A nanobody against a Luteibacter monooxygenase

The starting design is a 117-residue nanobody, numbered sequentially, modelled against an antibiotic biosynthesis monooxygenase from Luteibacter. Nothing was tested at the bench: every structure and every effect on binding is computed.

Target: MARTFVVGVRLLAGSREEDVVERIRDALNIAREKGLMTRKDIYISRTEAGHILVIAELSSVRSIEAMDEDPDLQEAISRISGVAEAFPLHTLIEFSAARVTFEAIGP

Starting design: EVQLVESGGGLVQPGGSLRLSCAASGGLKPYHSIGWFRQAPGKEREFVAAINWGNGNTAYADSVKGRFTISADNSKNTAYLQMNSLKPEDTAVYYCAKILFDYPLDWGQGTLVTVSS

Structure prediction before any mutation:
């Protein structure tokens, strides 16, 4: 059963948003080519604090485990981790301030 | 798959301290996090704290900020949760987890923490 996946990513010090987004898109494209994601659009947005929000549809709940085990995806994720890190989504001020909107980061 | 083993739970009086350990079998990458979650009887499992394995950055639930400290010893593949100023509402089974993209992949067996006079 397909599952919507939502992840928060923040830039490491000295990193450029454009570079982080490019590496995220590269990893998601590999996951799609491997059948781990559906064909639905990927949405990438900016939070008020300057973090990145990624929304994508995974082919199944097991897709994340498969990504963690796949050598190509391990390498792609490693490239992201050099410039960014995941953070707990529930800490976003947009949720606590009841202003759940985000700025789109375009193609 | 990473095996995770929690230890250090027990009975403690309010205001006391405990230190939990989470020993991993290996296989942690810099982009993983180790996190602690807890589940009280009849409640949902909730996030407590996490540490990024590669850079040591931490995150905490609001309910534990200033009282709990997460740390890691990468050479021992072990994360620690120092719990100070414990309250009865901290009573729960504490689980550690390997996390990728905020998604827990592997869970430990849990260790019970009881805060009671």
């Amino acid at each position: 059963m397909a599952r919507t996946f939502v992840v928060g990513v923040r830039l490491l010090a000295g990193s450029r948003e454009e570079d982080v987004v490019e590496r995220i898109r590269d990893a998601l494209n590999i996951a799609r080519e491997k059948g781990l994601m559906t064909r639905k659009d990927i949405y990438i947005s900016r939070t008020e604090a300057g973090h990145i929000l990624v929304i994508a549809e995974l082919s199944s709940v097991r897709s994340i485990e498969a990504m963690d085990e796949d050598p190509d995806l391990q390498e792609a994720i490693s490239r992201i981790s050099g410039v960014a890190e995941a953070f707990p989504l529930h800490t976003l001020i947009e949720f606590s301030a009841a202003r759940v909107t985000f700025e789109a980061i375009g193609p | 798959e990473v095996q995770l083993v929690e230890s250090g739970g027990g009975l403690v009086q309010p205001g006391g301290s405990l230190r939990l350990s989470c020993a991993a079998s290996g296989g942690l990458k810099p982009y993983h996090s180790i996190g602690w979650f807890r589940q009280a009887p009849g409640k949902e499992r909730e996030f407590v704290a996490a540490i990024n394995w590669g850079n040591g950055n931490t995150a905490y639930a609001d309910s534990v900020k200033g009282r709990f400290t997460i740390s890691a010893d990468n050479s021992k593949n072990t994360a620690y949760l120092q719990m100070n100023s414990l309250k009865p509402e901290d009573t729960a089974v504490y689980y550690c987890a390997k996390i990728l993209f905020d998604y827990p992949l592997d869970w430990g067996q849990g260790t019970l923490v009881t805060v009671s006079s």

In the binder's CDR3, L100, F101, Y103 and L105 cover target V7, I64, E65, D68 and I77, while K98 and D102 bond to target D68 and the L89 backbone, respectively. In CDR1, Y31 lies along the helix bearing target I77, and H32 hydrogen-bonds to target D68. CDR2's N55 and N57 reach target E85, and framework F47 rests against target H90. All edits are to the binder.

What is the expected effect of F101→V on binding? It is expected to diminish greatly. The CDR3 phenylalanine touches target V7 and I77, and with valine the binder cannot be placed reliably. The shorter side chain probably fails to span that hydrophobic patch.

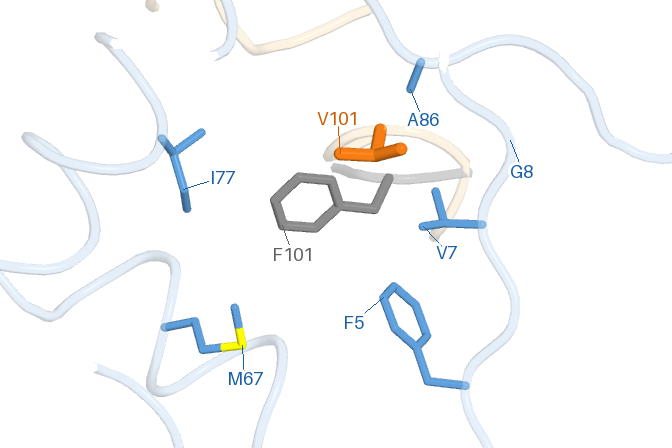
F101→V overlaid on the earlier pose near target V7 and I77, with the old side chain gray, the new orange and target residues blue. Throughout, dashed lines are the polar contacts of just the one model drawn; only those that persist from model to model count as bonds in the text.

Is there any binding penalty from S33→T + N57→R + D102→G? None is predicted; it is a bonus, and this mutant becomes the running best. In CDR2, R57 turns a hydrogen bond with target E85 into a salt bridge. G102 gives up the target L89 backbone bond and only grazes target A86 and F87, while neighbouring L100 and F101 gain target I64. Position 33 has no lasting contact either way. The charge pairing plausibly helps, but no edit is isolated.

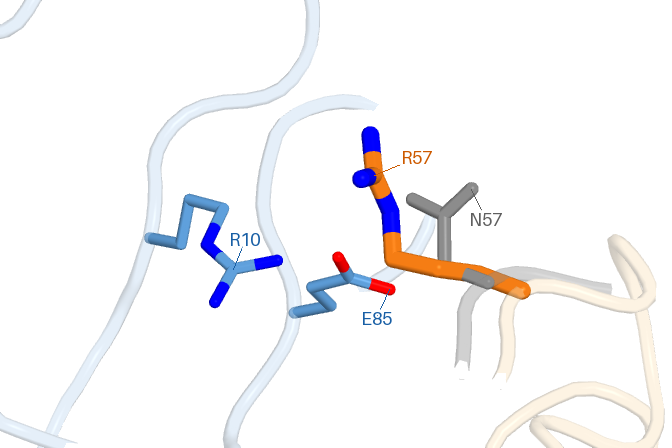
N57→R beside target R10 and E85.

Is N52→R + R57→Y + L105→F a stronger or weaker binder than the running best? Weaker, by prediction. CDR2 loses both N52's hydrogen bond and R57's salt bridge to target E85, which the new R52 merely brushes. F105 keeps target E65 and D68 but loses I64. Any of these losses could contribute.

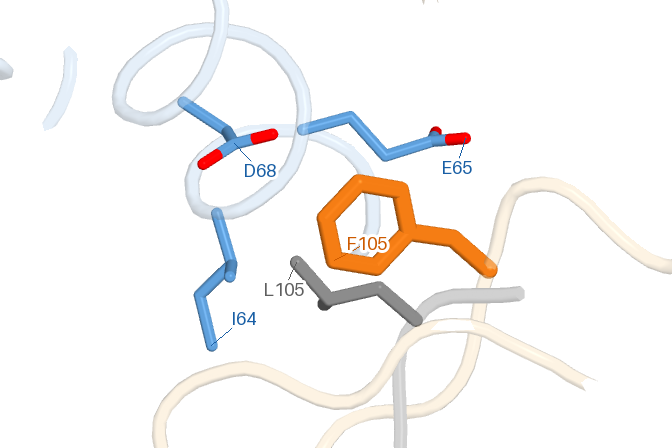
L105→F beside target I64, E65 and D68.

What is Y103→R likely to do to binding? Likely diminish it sharply. The tyrosine lies against target F5 and I64 and hydrogen-bonds to the V6 backbone. Arginine keeps I64 but bonds to the target V61 backbone instead, and the binder moves, taking F47 off target P88 and H90. A flexible, charged chain seems a poor substitute for the ring.

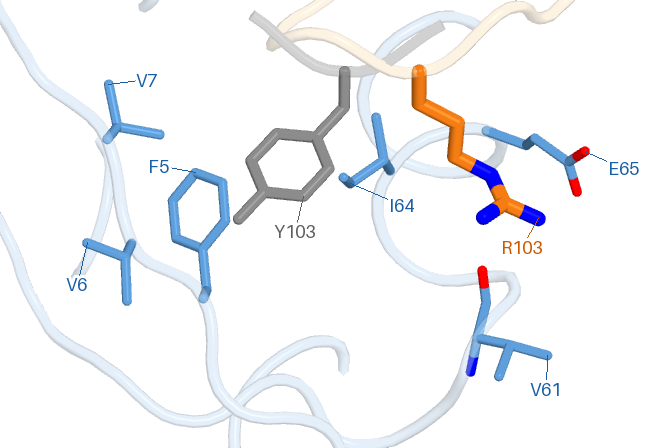
Y103→R among target F5, V6, V61 and I64.

Would F101→I + Y103→F + D106→R be a step backward? Yes, predicted binding worsens greatly, and no dependable complex emerges. R106 removes a like-charge pairing with target E65, but position 101 loses its ring and position 103 its hydroxyl. Their effects cannot be separated.

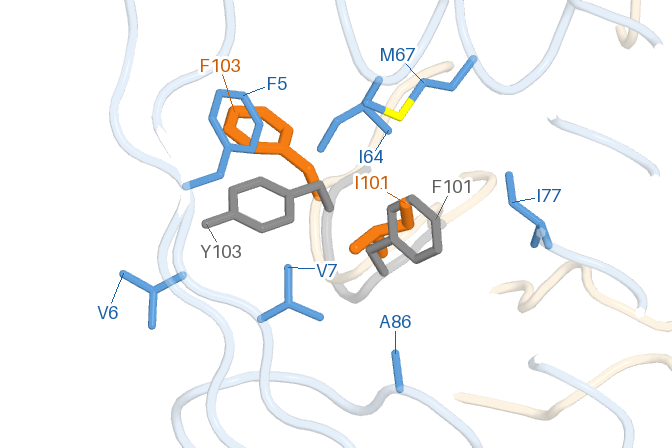
Y103→F and F101→I overlaid on the earlier pose near target F5, V6, V7 and I77.

How is L28→I + K29→S + Y103→E expected to affect binding? It should fall steeply. E103 forms a salt bridge with target R3 but abandons F5 and V6, and the binder shifts. In CDR1, position 28 makes no regular contact, and serine drops K29's faint touch on target Q74. Given the Y103→R result, the lost tyrosine is the likeliest cause.

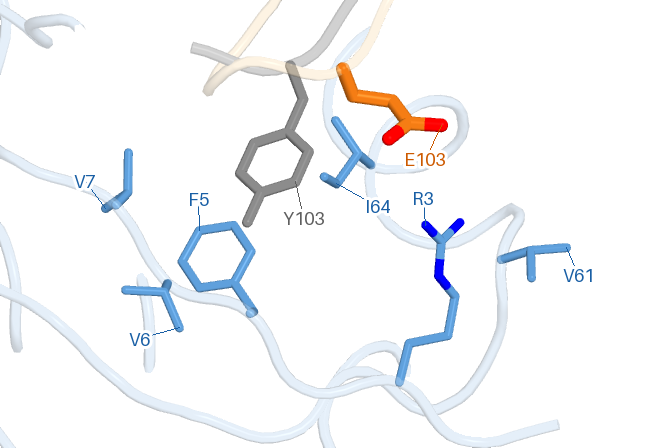
Y103→E among target R3, F5, V6 and I64.

Does Y31→P carry a binding penalty? Yes, a large predicted one. The CDR1 tyrosine rests against target I77 and S78, and with proline the binder's placement becomes uncertain. Proline removes a broad surface and constrains the backbone, and either might matter.

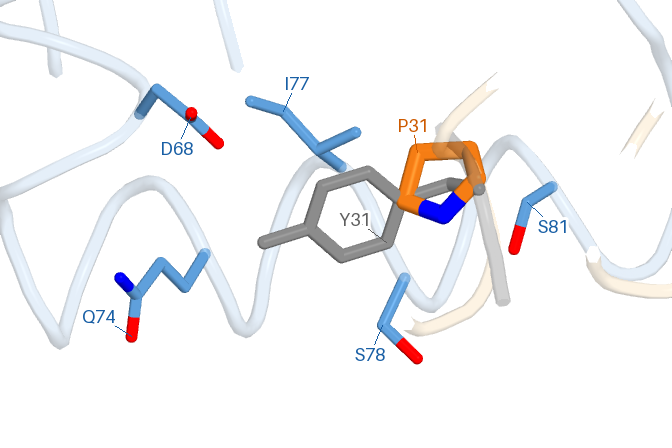
Y31→P overlaid on the earlier pose near target Q74, I77 and S78.

Is the F101→Y mutant stronger or weaker than the running best? Much weaker, as modelled. Tyrosine keeps target V7 and reaches A86, but loses I64 and I77, while binder F47 leaves target P88 and H90. The patch apparently has little tolerance for an added polar hydroxyl.

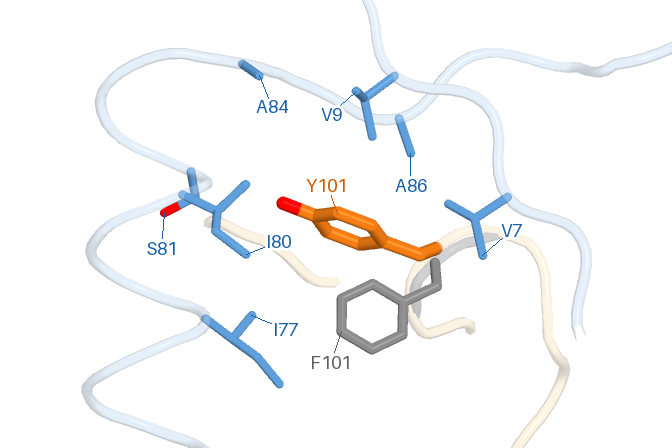
F101→Y among target V7, I77 and A86.

What will G102→A probably do to binding? Probably diminish it. Alanine skims target F87 and P88 rather than A86 and F87, but binder F101 loses target I64 and binder N52 loses its bond to target E85. Glycine's small size or backbone freedom may help CDR3 settle.

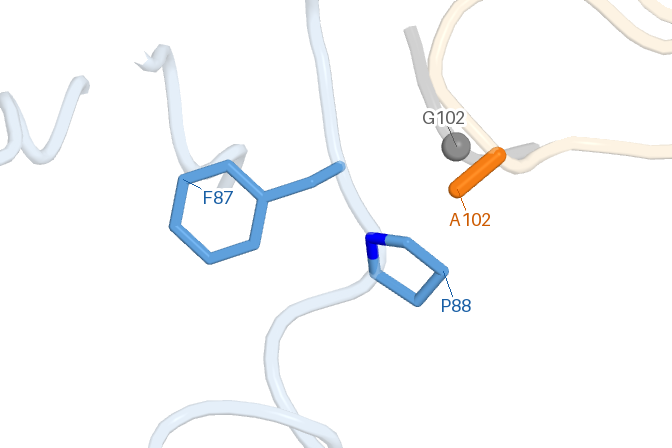
G102→A beside target F87 and P88.

Would H32→N + R57→N + L105→F set this binder back? Yes, badly, in a prediction that yields no trustworthy arrangement. The edits replace the histidine bonded to target D68, the arginine paired with target E85 and the leucine against target I64. Position 57 merely returns to its starting residue, but blame cannot be apportioned.

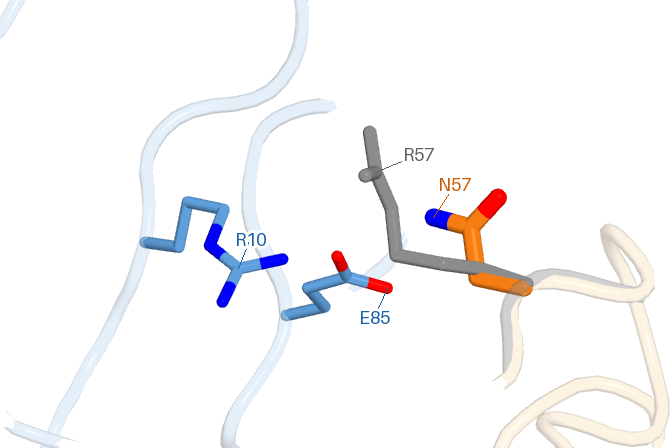
R57→N overlaid on the earlier pose near target R10 and E85.

What effect on binding is expected from L28→I alone? An enhancement is expected, and this mutant becomes the running best. Neither side chain stays in contact with the target, so direct contacts do not explain the gain; an effect on CDR1's shape is one possibility. The result also suggests that this edit was not the trouble when combined with K29→S + Y103→E.

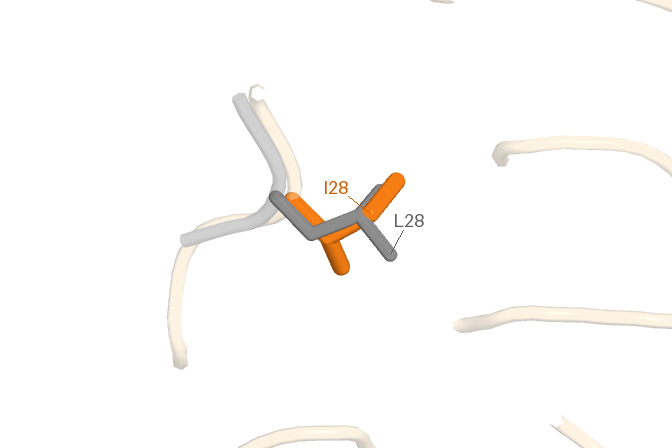
L28→I, with no target residue near enough to draw.

Is there a binding cost to Y103→A? Yes, a heavy one is computed. Alanine retains target I64 but loses F5 and V6, including the backbone hydrogen bond. The binder slips, and its F47 leaves target P88 and T91. Since a neutral replacement also suffers, charge alone is unlikely to explain the arginine and glutamate results.

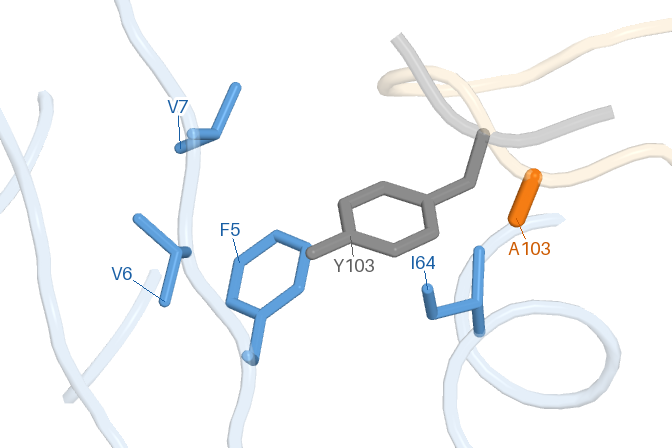
Y103→A near target F5, V6 and I64.

Is Y31→I + R57→S + Y103→W stronger or weaker than the running best? It is predicted to be far weaker, with no well-defined way of docking. Isoleucine offers less surface to target Q74, I77 and S78, serine cannot form the salt bridge to target E85, and tryptophan brings a bulkier ring without a hydroxyl to target F5 and V6. No single cause can be assigned.

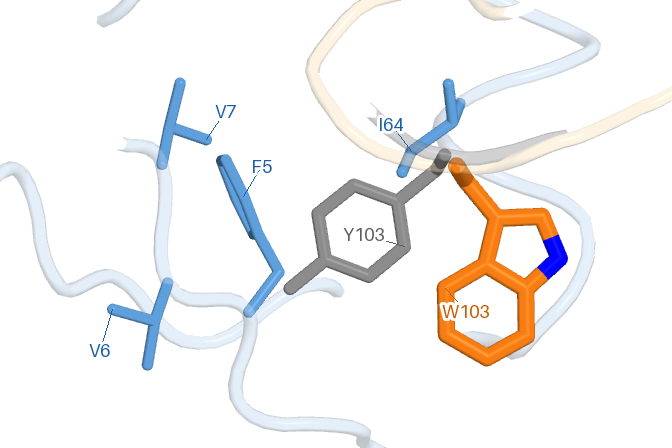
Y103→W overlaid on the earlier pose near target F5, V6 and I64.

What is L105→V likely to do to binding? Likely reduce it greatly. Valine keeps target I64 but trades D68 for E65, and binder D106 comes close to the like-charged target D68. Farther away, binder T33 and A50 lose target F87. Leucine's extra reach may help seat the whole binder.

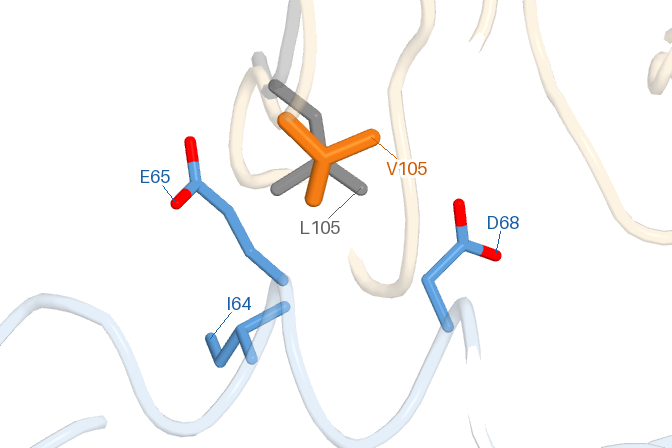
L105→V beside target I64, E65 and D68.

Would N52→G + N55→L + A59→L be a step backward? Yes, modelled binding worsens. These CDR2 edits remove both asparagines' hydrogen bonds to target E85. L55 finds target L12, and L59 touches target P88 in place of F87 and T91. The new hydrophobic contacts do not appear to compensate, though the edits are not separated.

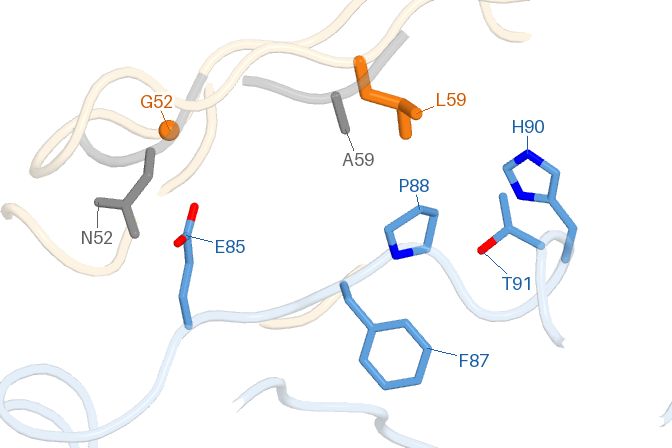
A59→L and N52→G near target E85, F87, P88 and T91.

What should H32→R + T58→L + F101→I do to binding? It is expected to drop sharply. The binder docks differently: R32 touches target D68 without histidine's hydrogen bond, L58 loses threonine's light contact with target F87, and I101 only skims target V9, I77, I80 and A86. Losing the phenylalanine is a plausible cause, given the single edits at that position.

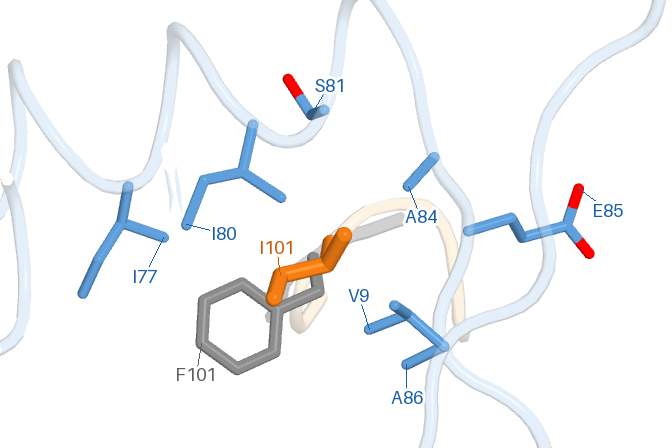
F101→I near target V9, I77, I80 and A86, with the old binder overlaid on the new pose.

The best design overall carries L28→I + S33→T + N57→R + D102→G. It is predicted to bind far better than the start, with a confidently modelled interface.

Final design: EVQLVESGGGLVQPGGSLRLSCAASGGIKPYHTIGWFRQAPGKEREFVAAINWGNGRTAYADSVKGRFTISADNSKNTAYLQMNSLKPEDTAVYYCAKILFGYPLDWGQGTLVTVSS

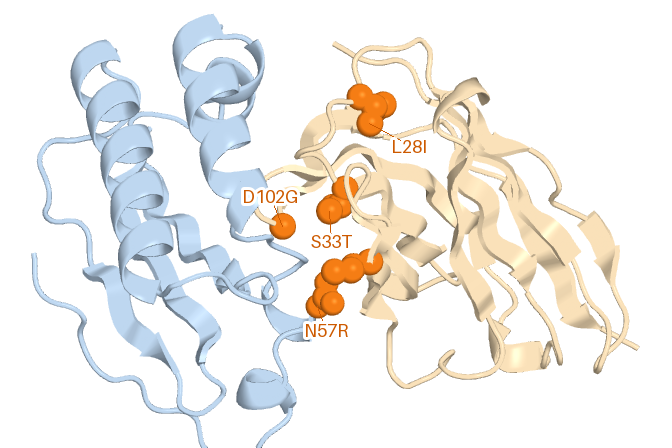
The final complex, with the target pale blue, the binder pale orange and side chains that differ from the start as orange spheres.

For this target, the predictions favor a hydrophobic CDR3: phenylalanine at 101 against target V7, I64 and I77, tyrosine at 103 against target F5 and the V6 backbone, leucine at 105 against target I64 and D68, and glycine at 102. In CDR1 they favor tyrosine at 31 along the target helix and isoleucine at 28. Polar partners accompany the target's acids: binder H32 and K98 for D68, and binder N52, N55 and R57 for E85, though none was changed alone. The predictions argue against shrinking 101, 103 or 105, adding a hydroxyl at 101, putting a charge at 103 or proline at 31, and stripping target E85 of its partners.